The starting design is a 123-residue nanobody that sits against helices and a loop of a DUF7344 domain-containing protein from Halobacteriales. Every structure and outcome here is predicted, and none comes from measurement.

Target sequence: MATLDTIFDLFSKKRRRHALYYLDQQSGTVTVDEVVEYVANHENDATDETIPDEQYDRIELSLRQVHIPKTAEIDSIEYDRNEGEITIQGTPTEFDAIVTVAKVLEHAD

Starting nanobody: QLQLQESGPGLVKPSETLSLTCTVSGGSISIDVLYSGWIRQPPGKGLEWIGHIGFGGRTKYNPSLENRVTISVDTSKNQFSLKLSSVTAADTAVYYCARAIRTHGGKISINYRGQGTLVTVSS

Numbering runs sequentially along each chain, not by an antibody scheme. In the binder's CDR1, D32 meets target N41 and H42, V33 rests among target Y22, E34, E37 and Y38, and Y35 hydrogen-bonds to target E37. In CDR2, F55 lies against target N41 and H42, while R58 reaches the target's loop. CDR3 sets I101, R102, H104 and G105 against a largely acidic surface. Each round alters the binder and is compared with the parent sequence, meaning the best design so far.

Q: After V33A, is the binder predicted to attach to the target better than before?

A: No, it is predicted to attach far less well. Valine fits against target Y22, E34, E37 and Y38, whereas the alanine variant has no reliable pose. Losing two methyl groups probably leaves this patch underfilled.

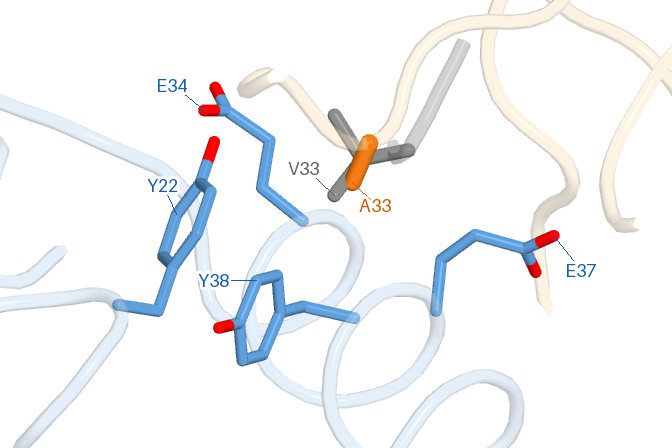
V33A is shown with the old side chain in gray, the new one in orange, and target Y22, E34, E37 and Y38 in blue. Each close-up shows one of several predicted models, with close polar atoms joined by dashes; the description keeps to bonds found in a majority of the models.

Q: Is the L34H variant a stronger predicted binder than the parent sequence?

A: No, it is computed to be much weaker. Binder L34 has no lasting contact with the target, and the variant cannot be placed with confidence, so the contacts do not explain the loss.

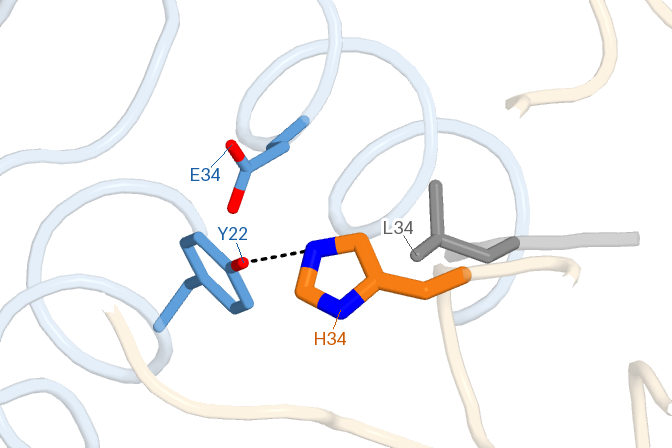
L34H appears beside target Y22 and E34.

Q: Should G105S be avoided?

A: Yes, predicted binding drops sharply. The glycine backbone hydrogen-bonds to target D57, and with serine no dependable pose emerges. CDR3 may need glycine's backbone freedom here, or lack room for a side chain.

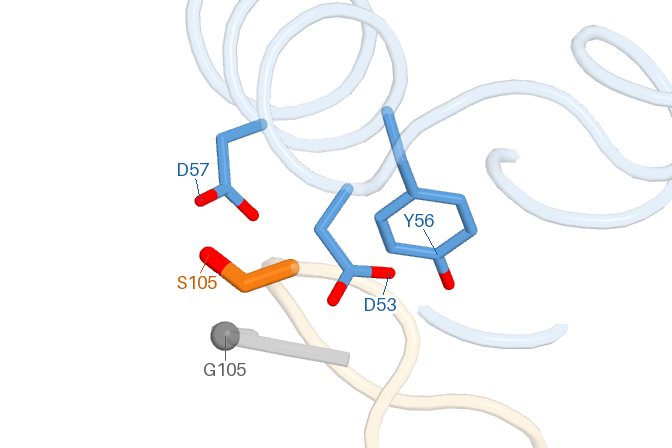
G105S is laid onto the earlier pose near target D53, Y56 and D57.

Q: Would R102I strengthen the binder's modelled grip?

A: No, it greatly weakens the modelled grip. This CDR3 arginine forms a salt bridge with target E37, hydrogen-bonds to the backbone of target I51, and both leans on target Y56 and bonds to it through its own backbone. The variant has no settled placement, plausibly because isoleucine lacks arginine's reach and charge.

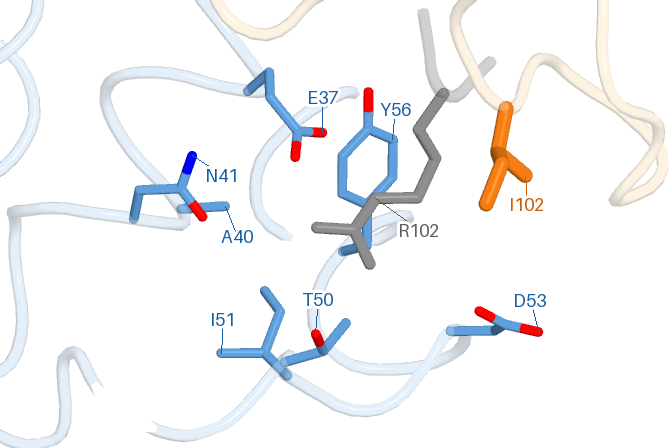
R102I is overlaid on the earlier pose among target residues including E37, I51, D53 and Y56.

Q: With D32Q/T103W, is the binder expected to attach better?

A: No, it is expected to attach much less well. Binder D32 touches target H42 and makes a backbone hydrogen bond to target N41, while T103 in CDR3 only grazes target D33 and Y56. Both replacements add bulk and no trustworthy pose results, but neither can be blamed alone.

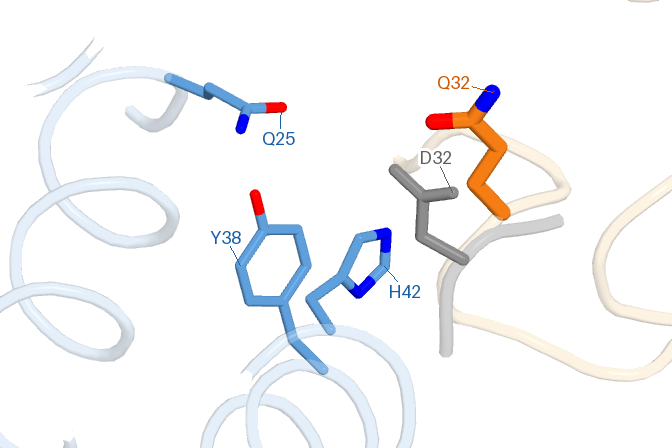
D32Q is shown with target Q25, Y38 and H42.

Q: Is the R58Y variant computed to be a stronger binder than the parent sequence?

A: No, its predicted binding is weaker. Arginine runs along target D48 and E49, hydrogen-bonding to target T50 and the backbones of T47 and D48. The variant has no clear pose; tyrosine's large, rigid ring may fit this loop poorly.

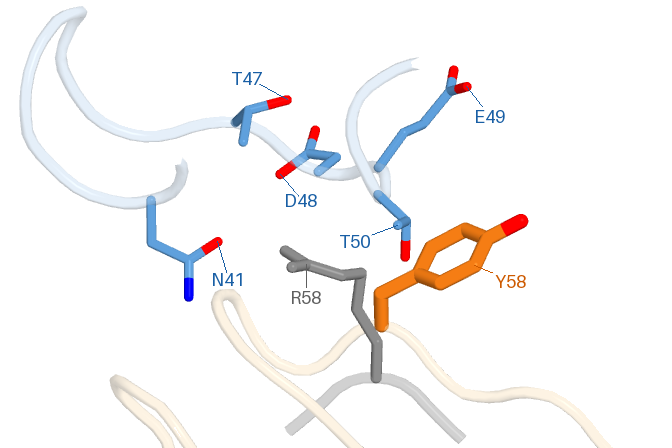
R58Y faces target N41 and loop residues T47 to T50.

Q: Should D32E/G106V be avoided?

A: Yes, computed binding drops. Glutamate lengthens the side chain beside target H42, and valine enlarges a CDR3 glycine that just brushes target D53. The variant's placement is uncertain, and either replacement could be responsible.

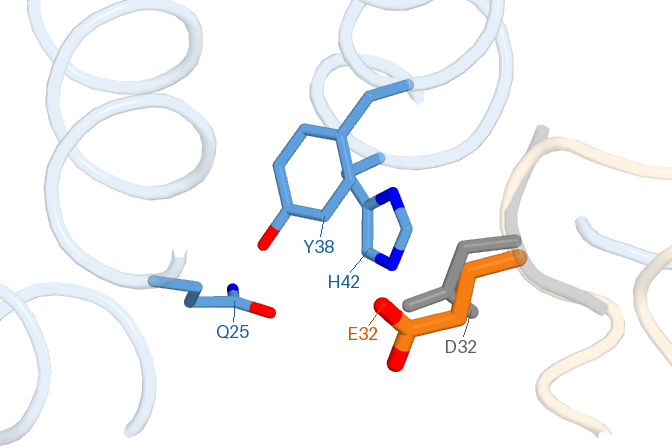
D32E appears near target Q25, Y38 and H42.

Q: Would D32F/T103R tighten the predicted grip on the target?

A: No, the predicted grip is far weaker. A ring replaces the small acid beside target H42, and a long cation replaces the threonine near target D33 and Y56. No convincing pose is found, and the two effects cannot be separated.

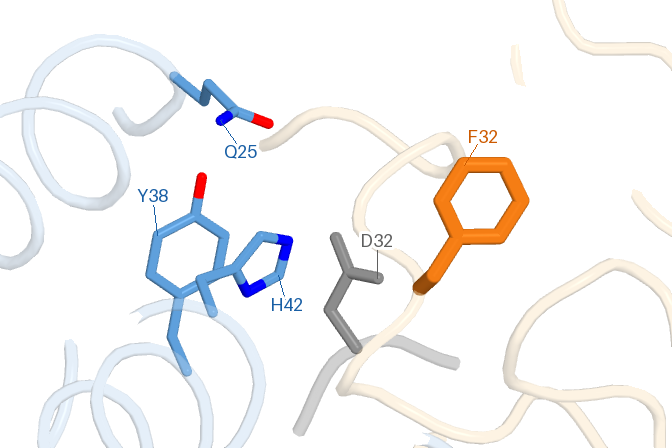
D32F is drawn alongside target Q25, Y38 and H42.

Q: After S109R, does the modelled binder attach better than before?

A: Yes, it is predicted to attach far better. Serine at this CDR3 position makes no steady contact, whereas arginine forms a salt bridge with target D33. Its length and charge seem to suit that acid. Binder R102 also gains a salt bridge with target D53, and binder R58 settles against target T50. This variant becomes the parent sequence.

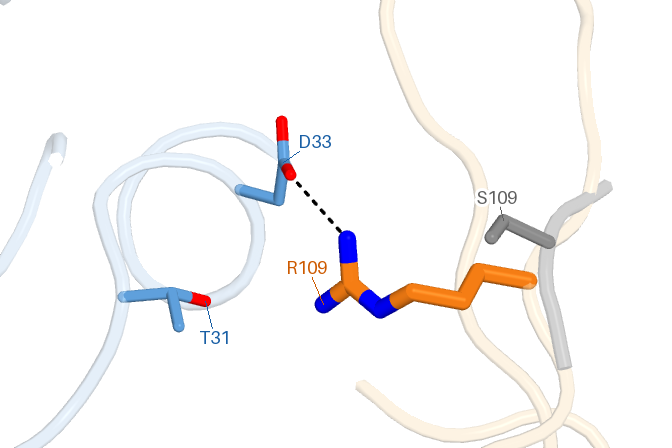
S109R is shown with target T31 and D33.

Q: Is the R102Y variant expected to bind more strongly than the parent sequence?

A: No, it is expected to bind much more weakly. Arginine now bridges both E37 and D53 of the target, and the tyrosine variant cannot be reliably positioned. As with isoleucine, bulk apparently cannot substitute for a positive charge between two acids.

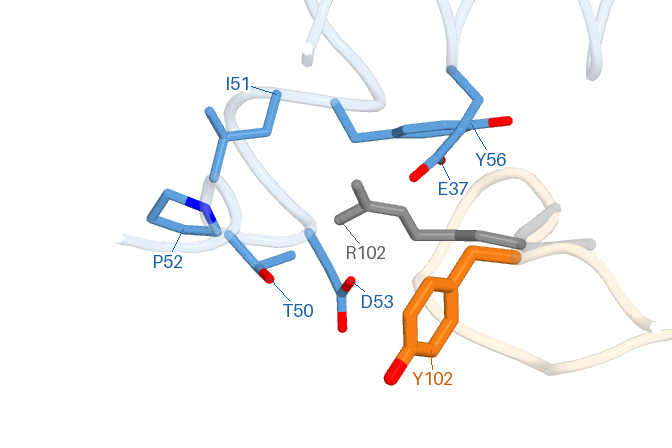
R102Y is laid onto the earlier pose near target residues including E37, I51, D53 and Y56.

Q: Should H104S be avoided?

A: No, it boosts predicted binding. Histidine presses against target D57 and E60 and hydrogen-bonds to both, while serine only skims them and target Y56. Lost contacts do not explain a gain, though a smaller residue may let CDR3 sit more comfortably. H104S joins S109R in the parent sequence.

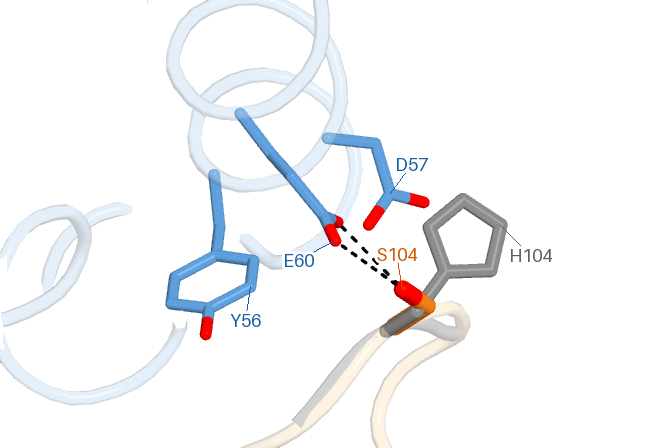
H104S appears beside target Y56, D57 and E60.

Q: Would V33W/R109Q strengthen the computed grip?

A: No, the computed grip weakens greatly, leaving no reliable pose. Tryptophan may crowd the space valine fills among target Y22, E37 and Y38, and neutral glutamine cannot keep the salt bridge with target D33. Each replacement's share of the loss is unknown.

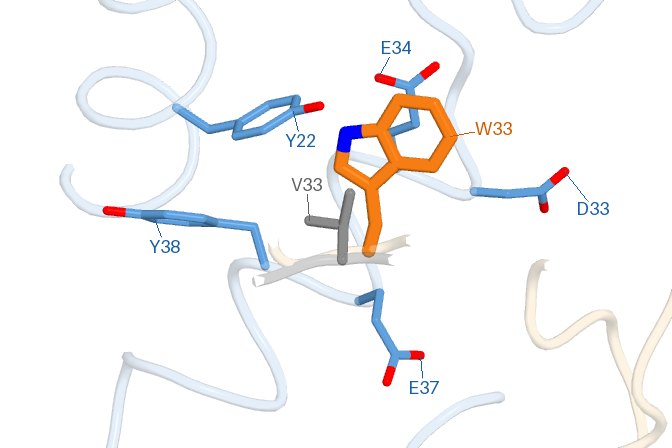
V33W is overlaid on the earlier pose with target Y22, D33, E34, E37 and Y38.

Q: After S104R, is the binder predicted to attach better?

A: No, it is predicted to attach far less well. Serine sits lightly by target Y56, D57 and E60, and the arginine variant finds no clear placement. Although the nearby acids might invite a positive charge, size seems to matter more here.

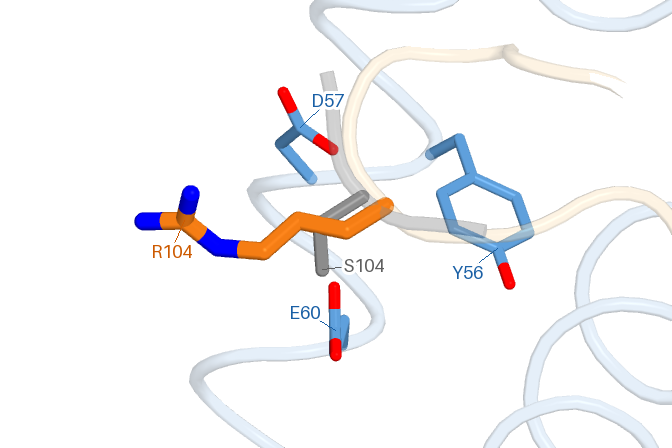
S104R is laid onto the earlier pose beside target Y56, D57 and E60.

Q: Is the F55L variant a stronger modelled binder than the parent sequence?

A: No, it is modelled as far weaker. The CDR2 phenylalanine lies against target N41 and H42, and with leucine the pose becomes uncertain. Both are hydrophobic, which suggests that the broad, flat ring is what suits this surface.

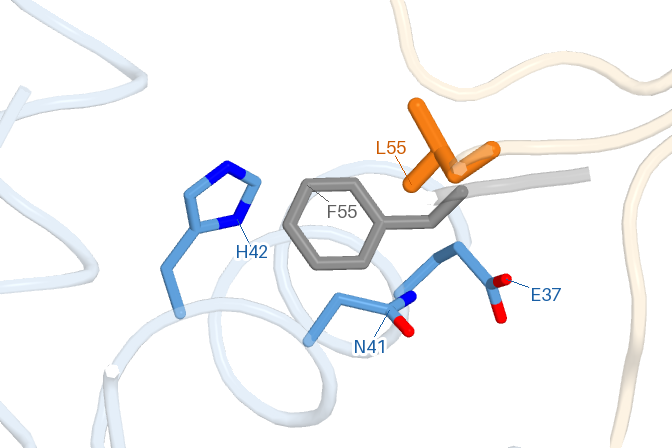
F55L is shown with target E37, N41 and H42.

Q: Should D32N be avoided?

A: Yes, predicted binding falls. Asparagine keeps the backbone hydrogen bond to target N41 and still touches target H42, but loses aspartate's hydrogen bond to that histidine and its contact with target Y38. Since the two are nearly the same size, the carboxylate is probably the better partner for the histidine.

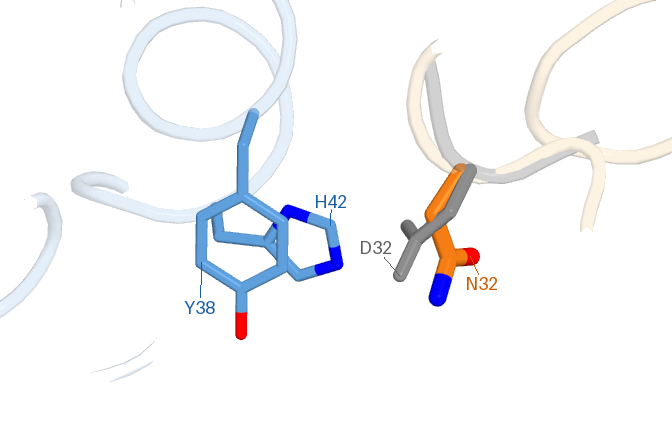
D32N appears next to target Y38 and H42.

Q: Would I31L/L34H strengthen the binder's predicted grip?

A: Yes, it strengthens predicted binding. Binder position 31 makes no steady contact with either side chain, while the new H34 rests on target E34, a contact leucine lacks. L34H alone fares badly in the starting design, so its effect seems to depend on context, whether I31L, the CDR3 replacements or both. The pair enters the parent sequence together.

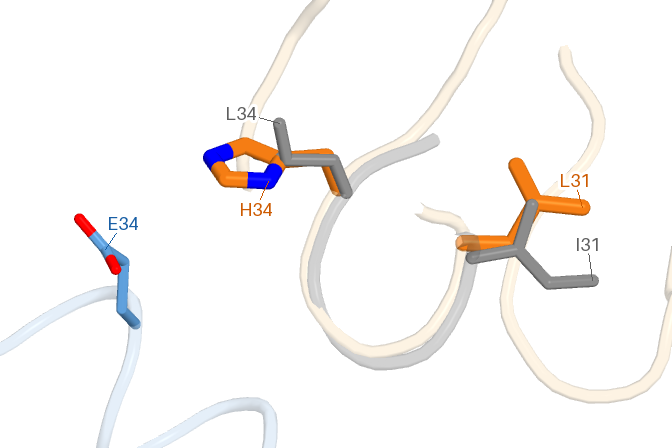
I31L/L34H is drawn with target E34.

Q: With S104H, is the binder expected to attach better than before?

A: No, it is expected to attach much less well. Unlike serine, histidine leans on target Y56 and hydrogen-bonds to target D57, but the pose shifts. Binder S28, H34 and F55 gain contacts with target Q26, Y22 and T47, respectively, while binder H34, Y35 and F55 lose theirs with target E34, E37 and H42. The larger residue may gain local contacts at the expense of the overall fit.

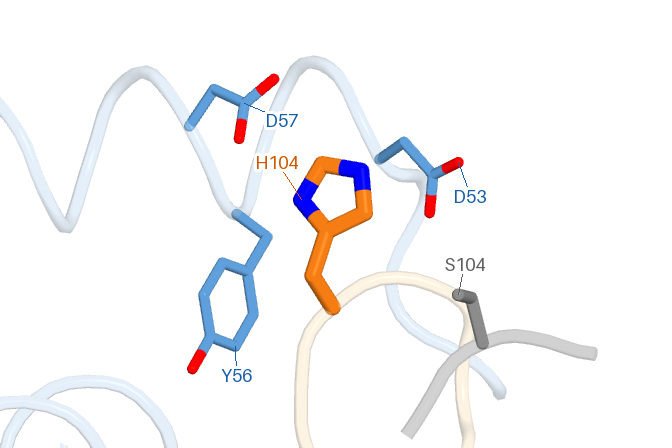
S104H is shown near target D53, Y56 and D57, with the old binder laid onto the new pose.

Q: Is the R58H variant a stronger predicted binder than the parent sequence?

A: No, it is predicted to be about equivalent. Arginine's contacts along target T47 to T50 give way to a hydrogen bond with the backbone of target D48, and binder F55 trades target H42 for D48. Histidine seems to serve this loop adequately where the larger tyrosine does not. The parent sequence keeps R58.

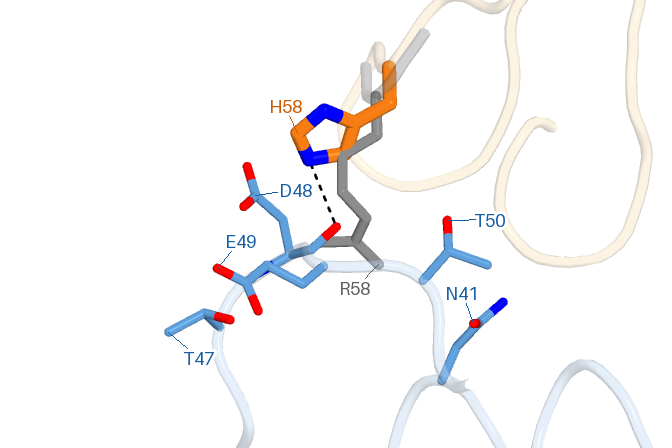
R58H is drawn with target N41 and loop residues T47 to T50.

Q: Should I101V be avoided?

A: Yes, modelled binding drops. This CDR3 isoleucine rests on target D33 and E34, whereas valine scarcely reaches D33. Binder H34 gains a hydrogen bond to target E34, but binder V33 loses touch with target E37 and binder R102 loses its salt bridge with target D53. Isoleucine's extra carbon may help seat the surrounding interface, and I101 stays.

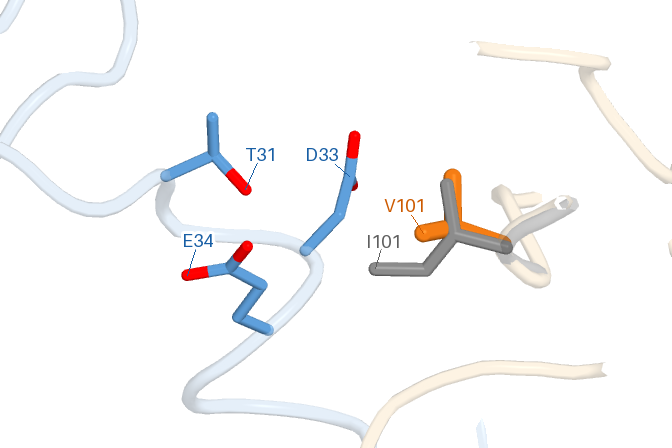
I101V appears beside target T31, D33 and E34.

The best design overall carries I31L/L34H/H104S/S109R. It has a confidently modelled interface and is predicted to bind far better than the starting design.

Final sequence: QLQLQESGPGLVKPSETLSLTCTVSGGSISLDVHYSGWIRQPPGKGLEWIGHIGFGGRTKYNPSLENRVTISVDTSKNQFSLKLSSVTAADTAVYYCARAIRTSGGKIRINYRGQGTLVTVSS

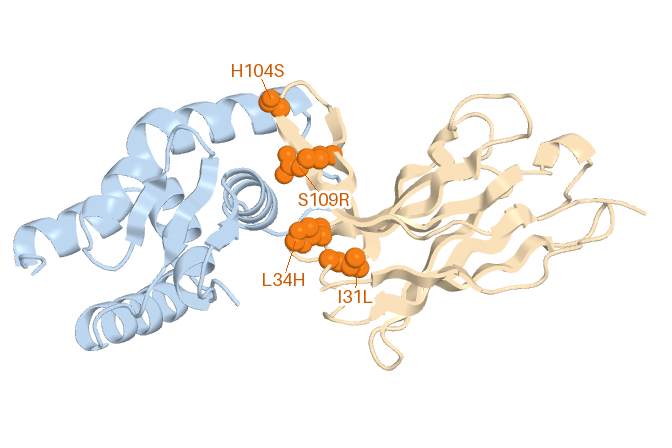
The whole final complex shows the target in pale blue, the binder in pale orange, and the side chains that differ from the start as orange spheres.

Against this acidic target, the predictions favor positive charge at particular binder positions: R102 between target E37 and D53, and R109 beside target D33. They also favor closely sized hydrophobic side chains, with V33 against target Y22 and Y38, I101 against target D33 and E34, and aromatic F55 against target N41 and H42. Hydrogen bonds complete the interface, from binder D32 to target H42, from binder Y35 to target E37, and from arginine or histidine at binder position 58 to the target's loop. In CDR3, serine is preferred at 104 and glycine at 105. Binder H34 is supported only alongside L31, S104 and R109.

The predictions argue against removing the binder's charge at 32 or 102, shrinking 33 or 101, exchanging the ring at 55 for leucine, placing tyrosine at 58, and enlarging 104 or 105, even where nearby target acids make another arginine look attractive.